Designing a small binder for a Kitasatospora DUF952 protein

The target is a DUF952 domain-containing protein from Kitasatospora.

Target sequence: MILHLAPLDDWLRDPGRPYSATSLLTDGYIHCSPDEPTALAVANVFFAAAPDPLMALLIEEDRVEPMIRWEAPTGDRPPGTAPDVLFPHIYGRLNRTAVVGLEKLERGPDGRWARFLPWS

Starting binder sequence: SRDEEKVERFLEELAKRPPESPEAVREVRKEFQELLDGSDFSASEKLDYINQLLDLLEARGFFFFFFQ

Backbone model:
């Protein structure tokens, strides 16, 4: 199980197509996290100001049709992640059949992303 | 809008003259990124145009080189 962070509206957009993220253009792949603690750290570094609702797409790796590479960060590792963490990168548009669930991120009292809640 | 016209022209010209080498695909990606970076499009509008670009490239068989 790997996780991808996206606004709900991005997931809902154009459901007849595979899921896309702007990182396909800027980086060549869709960013994923190996586990919830890592995804939470990523949310607080890169999605601190993201509009609600911010979702975690729960992805079954063996259902993903594009190639996945597990890669180290190119620059400094995101703060709050394990020192030797590898990140799954999806090299193509994500087939929606690989997404087996959604969770919503919830902010704590300090305004930071604090936890994942079941969705629908 | 002017930004919409620029992107639509880019995609129209790409459909007429699709890239035929890995180098040409990389140049298309670079140019399209610069076009969107210079625009006032929302994130959702950028996603729509990215999907249109990828649809065109997928049809031509050089799609793989886009993700290098």
């Amino acid at each position: 199980m790997i996780l991808h962070l996206a606004p709900l509206d991005d997931w809902l957009r154009d459901p007849g197509r595979p899921y896309s993220a702007t990182s396909l253009l800027t980086d060549g792949y869709i960013h994923c996290s190996p586990d919830e603690p890592t995804a939470l750290a990523v949310a607080n570094v890169f999605f601190a100001a993201a509009p609600d609702p911010l979702m975690a797409l729960l992805i079954e790796e063996d259902r993903v049709e594009p190639m996945i590479r597990w890669e180290a960060p190119t620059g400094d590792r995101p703060p709050g992640t394990a020192p030797d963490v590898l990140f799954p990168h999806i090299y193509g548009r994500l087939n929606r059949t690989a997404v087996v669930g959604l969770e919503k991120l919830e902010r704590g009292p300090d305004g930071r992303w604090a936890r994942f809640l079941p969705w629908s | 809008s002017r930004d919409e016209e620029k992107v639509e022209r880019f995609l129209e010209e790409l459909a007429k003259r699709p890239p035929e080498s890995p180098e040409a695909v990389r140049e298309v990606r670079k140019e399209f990124q610069e076009l969107l970076d210079g625009s006032d499009f929302s994130a959702s509008e950028k996603l729509d145009y990215i999907n249109q670009l990828l649809d065109l490239l997928e049809a031509r068989g050089f799609f793989f080189f886009f993700f290098q």

All structures and binding outcomes here are computed predictions, and none comes from a measurement.

1. Q: Gln33, in the binder's second helix, rests against the target's Leu25 and Thr26. What happens with valine in its place? A: Predicted binding is much weaker, so the starting design remains the parent, the design on which each candidate is built. Valine touches Leu25 but loses Thr26, suggesting that a branched, nonpolar side chain suits this spot poorly.

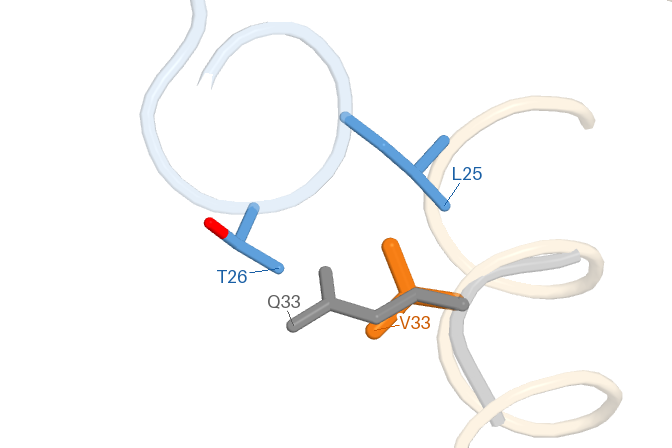
Valine in place of binder Gln33 near Leu25 and Thr26, with the old side chain gray, the new one orange and target residues blue. The close-ups each come from a single predicted structure, whose polar contacts are dashed; only those that persist from model to model count as bonds in the text.

2. Q: In the same helix, Arg29 hydrogen-bonds to the backbone of target Leu25. How does histidine fare there? A: The mutation is computed to be unfavorable and is dropped. Histidine only leans on Leu25, probably lacking the reach for arginine's bond. Binder Phe32 and Phe66 also lose Leu25, and new contacts from the binder's tail apparently do not compensate.

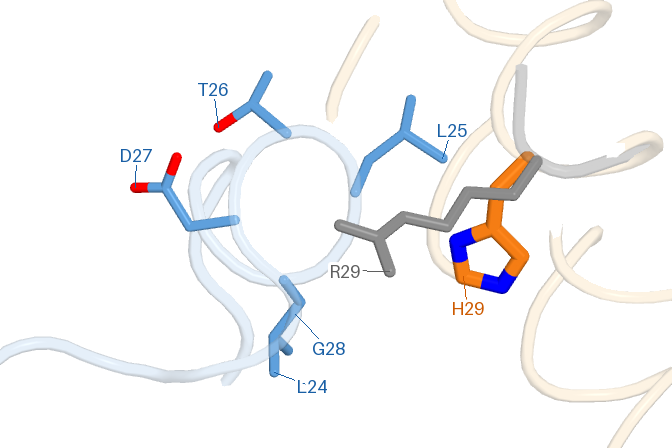
Histidine in place of binder Arg29, beside target residues Leu24 through Gly28.

3. Q: Phe67, in the binder's fourth helix, lies against target Leu24, Gly28, Tyr91 and Gly92. What does glutamate in place of Phe67 do? A: Predicted binding is weaker, and the parent stays. Glutamate finds no lasting partner, likely because this largely nonpolar patch accommodates a ring better than a charge.

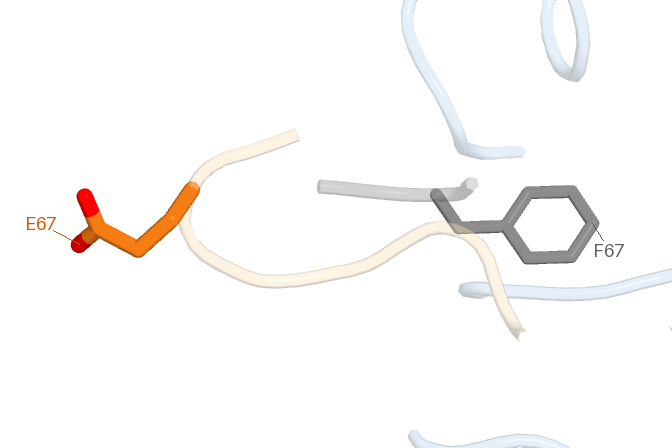
Glutamate in place of binder Phe67, with the old binder laid onto the new pose and no target residue near enough to draw.

4. Q: What about glutamate in place of binder Gln33, the neighbor of target Leu25 and Thr26? A: Predicted binding is essentially unchanged, and the parent is retained. Glutamate has nearly the shape of glutamine and, unlike valine, keeps both contacts. Touching Thr26 may matter more here than charge does.

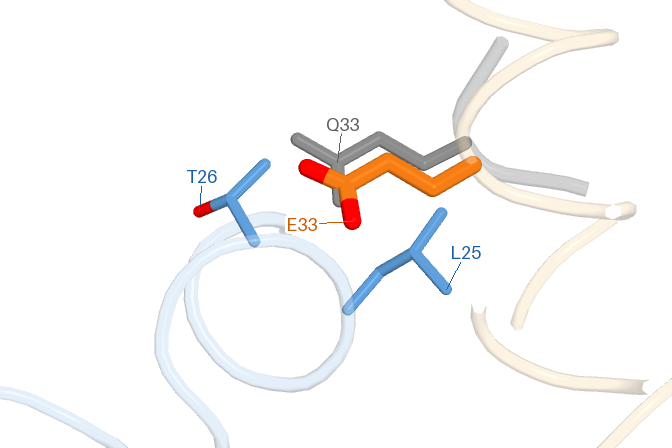
Glutamate in place of binder Gln33, with target Leu25 and Thr26.

5. Q: Leu47, in the binder's third helix, contacts target Asp10, Ser20, Ala21 and Thr22. How does its isomer isoleucine compare? A: The mutation is computed to be favorable, and this candidate becomes the parent. Isoleucine keeps Ser20, Ala21 and Thr22 but leaves Asp10. Moving a greasy side chain off a carboxylate may help, though the contacts alone do not establish the cause.

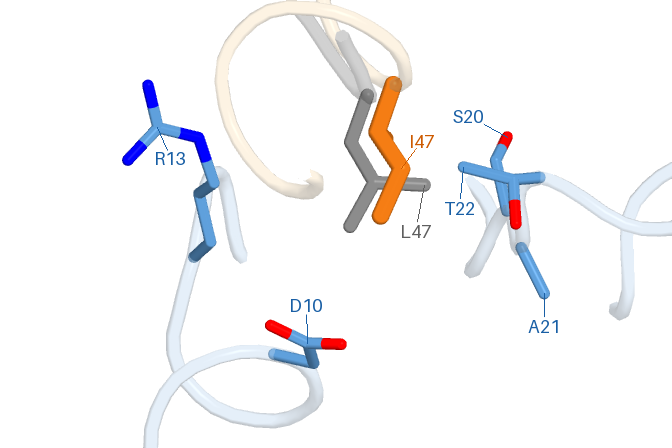
Isoleucine in place of binder Leu47, among target Asp10, Arg13, Ser20, Ala21 and Thr22.

6. Q: The ring of Phe66, in the binder's fourth helix, sits against target Leu25. What follows from alanine in place of Phe66? A: Predicted binding is far weaker, so phenylalanine stays. Alanine makes no persistent contact, binder Leu36 also loses Leu25, and the salt bridge from binder Asp48 to target Arg13 disappears. The ring probably both covers Leu25 and steadies the wider interface.

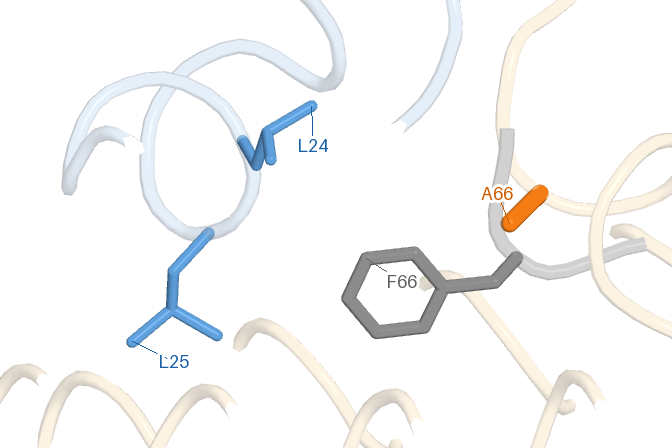
Alanine in place of binder Phe66, with target Leu24 and Leu25.

7. Q: Leu54, in the binder's third helix, lies against target Arg93. What is the effect of glutamine there? A: It is computed to be strongly unfavorable and is discarded. Glutamine still touches Arg93, but binder Arg29 loses its hydrogen bond to target Leu25. Arginine has a hydrocarbon stem beneath its charged tip, which may explain a preference for a nonpolar neighbor.

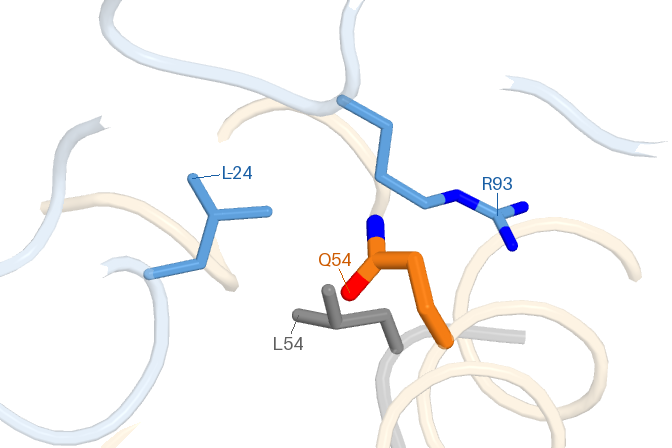
Glutamine in place of binder Leu54, near target Leu24 and Arg93.

8. Q: Earlier in that helix, Ser44 touches target Arg13. How does glutamate in place of Ser44 affect the design? A: The mutation is computed to be about neutral, leaving the parent as it is. Glutamate keeps the contact and adds a salt bridge to Arg13. That may bring little because binder Asp48 already pairs with this arginine, and because forming a bridge costs both charges some of their surrounding water.

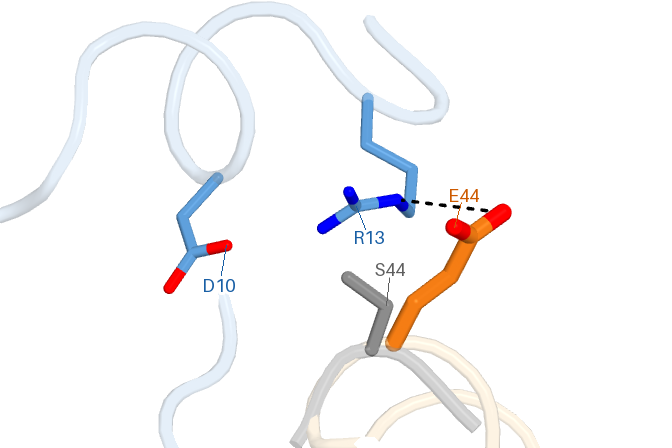
Glutamate in place of binder Ser44, with target Asp10 and Arg13.

9. Q: In the current parent, Phe67 touches target Leu24, Tyr91 and Gly92. How does the uncharged asparagine do in its place? A: Predicted binding is much weaker, and Phe67 is kept. Like glutamate, asparagine has no stable hold on the target. Since charged and neutral replacements both lose ground, the missing nonpolar ring is the likely common cause.

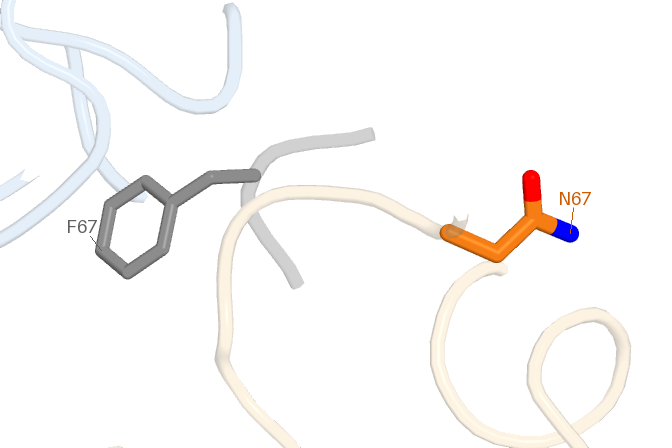
Asparagine in place of binder Phe67, with the old binder overlaid on the new pose and no target residue close enough to show.

10. Q: What comes of leucine in place of binder Arg29, which bonds to the backbone of target Leu25? A: Predicted binding is weaker, so the parent stands. Leucine presses against Leu25, but its side chain cannot donate a hydrogen bond, and binder Phe66 loses Leu25 again. Together with histidine, this suggests that simple contact is no substitute for the backbone bond.

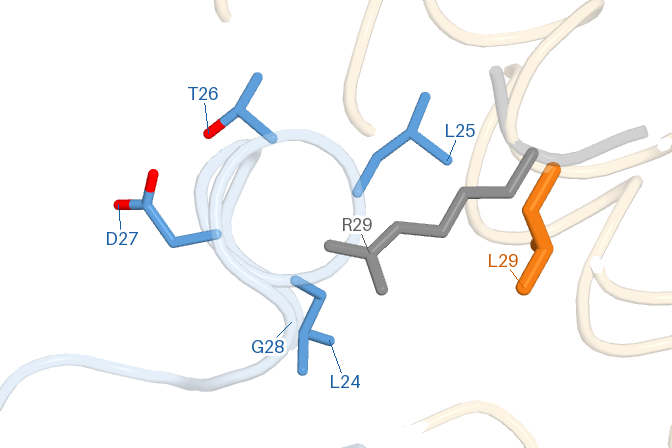
Leucine in place of binder Arg29, beside target residues Leu24 through Gly28.

11. Q: Binder Leu54 borders target Arg93. What happens with lysine in place of Leu54? A: The mutation is computed to be highly unfavorable and is set aside. The binder gets no reliable placement on the target, so its contacts cannot be read. Repulsion from Arg93 is plausible, but neutral glutamine also fared badly, which points to the loss of leucine's nonpolar surface as well.

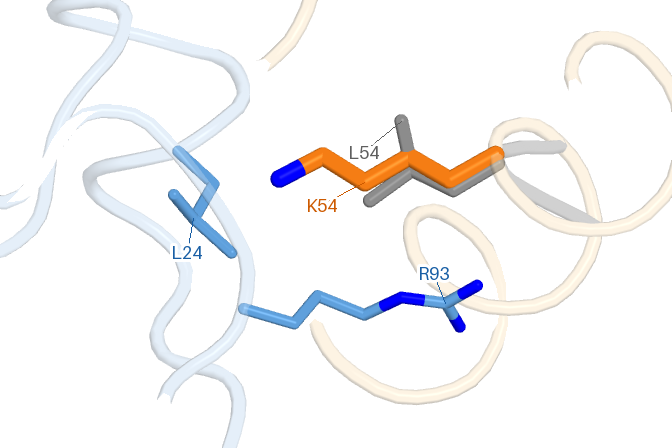
Lysine in place of binder Leu54, laid onto the earlier design's pose, with target Leu24 and Arg93.

12. Q: Ile50, in the binder's third helix, touches target Thr22 and Leu25. How does histidine fare in that position? A: Predicted binding is weaker, and isoleucine remains. The binder shifts, histidine trades Thr22 for Leu24, and binder Arg29 and Phe32 lose hold of Leu25. A flat, polar ring probably fits this space less well than a branched hydrocarbon.

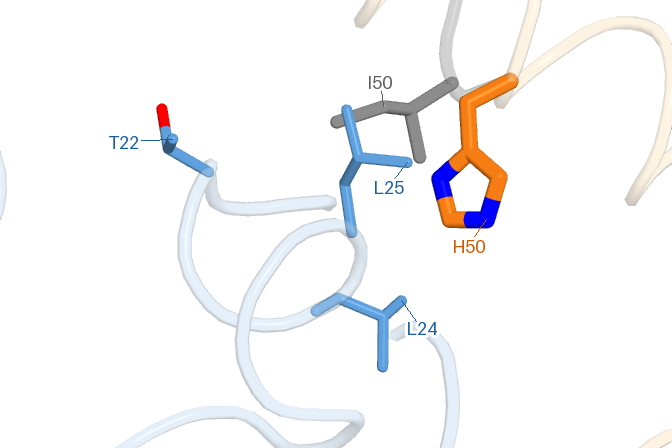
Histidine in place of binder Ile50, with target Thr22, Leu24 and Leu25.

13. Q: Ala43, also in the third helix, only grazes target Thr22. What does asparagine in place of Ala43 bring? A: Predicted binding is stronger, making this candidate the new parent. Asparagine hydrogen-bonds to target Asp10, as a methyl side chain cannot. Giving that carboxylate a partner seems to outweigh the lost contact between binder Ile47 and target Thr22.

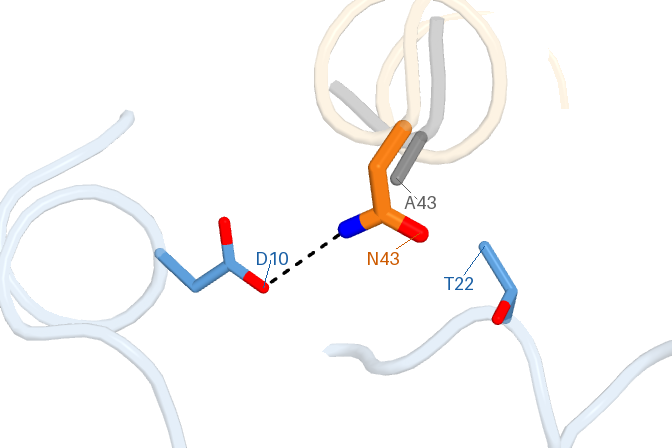
Asparagine in place of binder Ala43, with target Asp10 and Thr22.

14. Q: Asn51, midway along the binder's third helix, touches target Arg17 and hydrogen-bonds to Ser20 and Arg93. What about aspartate there? A: The mutation is computed to be favorable and is carried forward. Aspartate leaves Arg17 but keeps the Ser20 bond, forms salt bridges with Arg13 and Arg93, and has a backbone hydrogen bond with Arg93. Binder Ile47 also regains Thr22 and reaches Arg13. The attraction of the arginines probably exceeds the repulsion from nearby target Asp14.

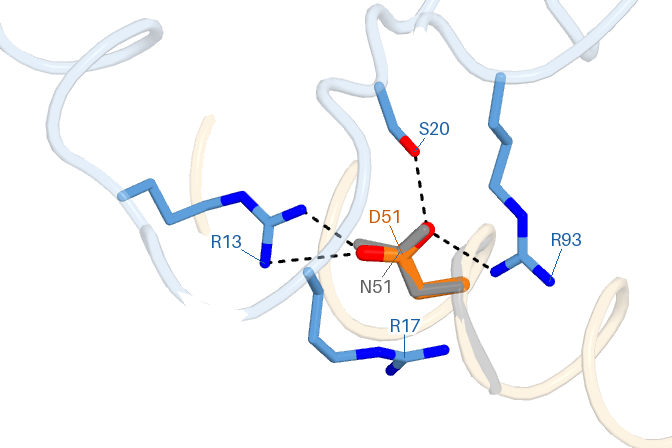
Aspartate in place of binder Asn51, among target Arg13, Arg17, Ser20 and Arg93.

15. Q: Binder Gln33 still meets target Leu25 and Thr26. How does the shorter asparagine compare? A: Predicted binding stays about level, and the parent keeps glutamine. Asparagine preserves both contacts, as glutamate did. The position therefore seems tolerant of polar side chains that touch Thr26, even at a shorter length.

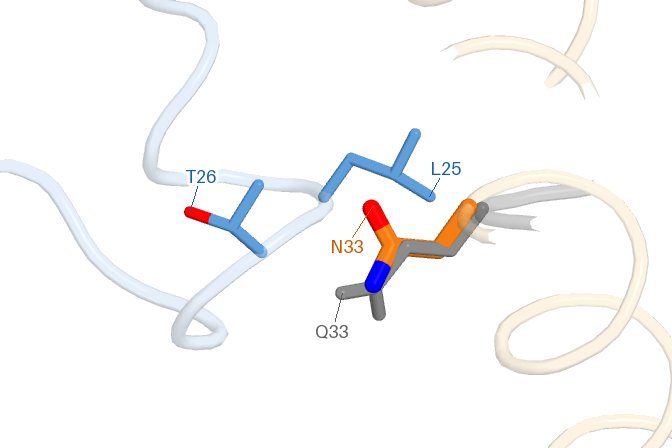
Asparagine in place of binder Gln33, with target Leu25 and Thr26.

16. Q: Binder Asp51 pairs with target Arg13 and Arg93 and bonds to Ser20. What results from tryptophan in place of Asp51? A: Predicted binding is far weaker, so aspartate stays. Tryptophan lies against target Arg17, Pro18 and Arg93 and hydrogen-bonds to the Pro18 backbone, but the salt bridges and the Ser20 bond are gone. Its bulk apparently cannot replace a compact polar group here.

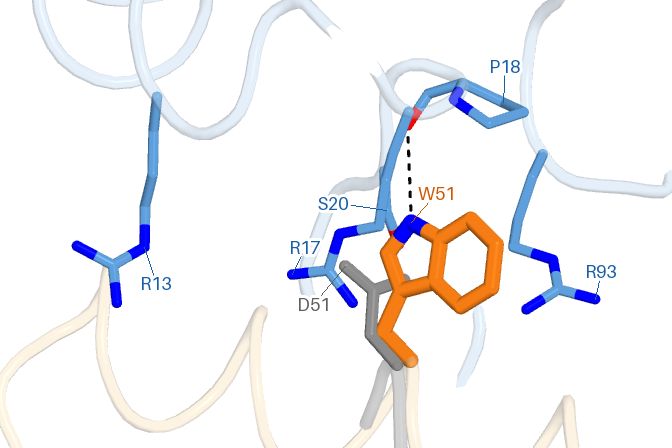
Tryptophan in place of binder Asp51, with target Arg13, Arg17, Pro18, Ser20 and Arg93.

The best design overall is candidate 14, which carries asparagine in place of Ala43, isoleucine in place of Leu47 and aspartate in place of Asn51. Its predicted binding is much stronger than that of the starting design, and its interface is modelled with confidence.

Final binder sequence: SRDEEKVERFLEELAKRPPESPEAVREVRKEFQELLDGSDFSNSEKIDYIDQLLDLLEARGFFFFFFQ

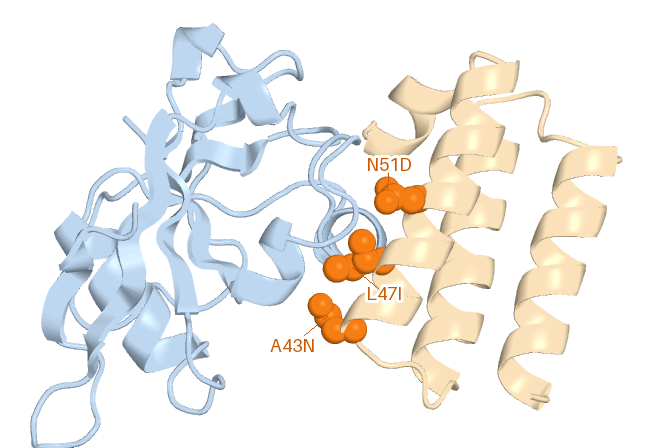
The final complex, with the target pale blue, the binder pale orange and side chains that differ from the start as orange spheres.

The predictions favor nonpolar cover around target Leu25, supplied by binder Phe32, Leu36, Ile50 and Phe66, with Phe67 on neighboring Leu24, Tyr91 and Gly92. At that patch's edge, they favor arginine at binder position 29 for backbone hydrogen bonding and a polar residue at 33 that touches target Thr26.

Facing the target's Arg13, Arg17 and Arg93, the modelled interface is acidic, with salt bridges from binder Asp48, Asp51, Asp55 and Glu58, although among these only position 51 was varied. The predictions also favor binder Leu54 beside target Arg93, Ile47 over Ser20 through Thr22, and Asn43 as a hydrogen-bond donor to Asp10.

An extra acid at binder position 44 offers no clear predicted gain. The changes to avoid, by these computations, are removing the rings at 66 or 67, making 50 or 54 polar, giving up arginine's bond at 29, and placing valine at 33 or a bulky ring at 51.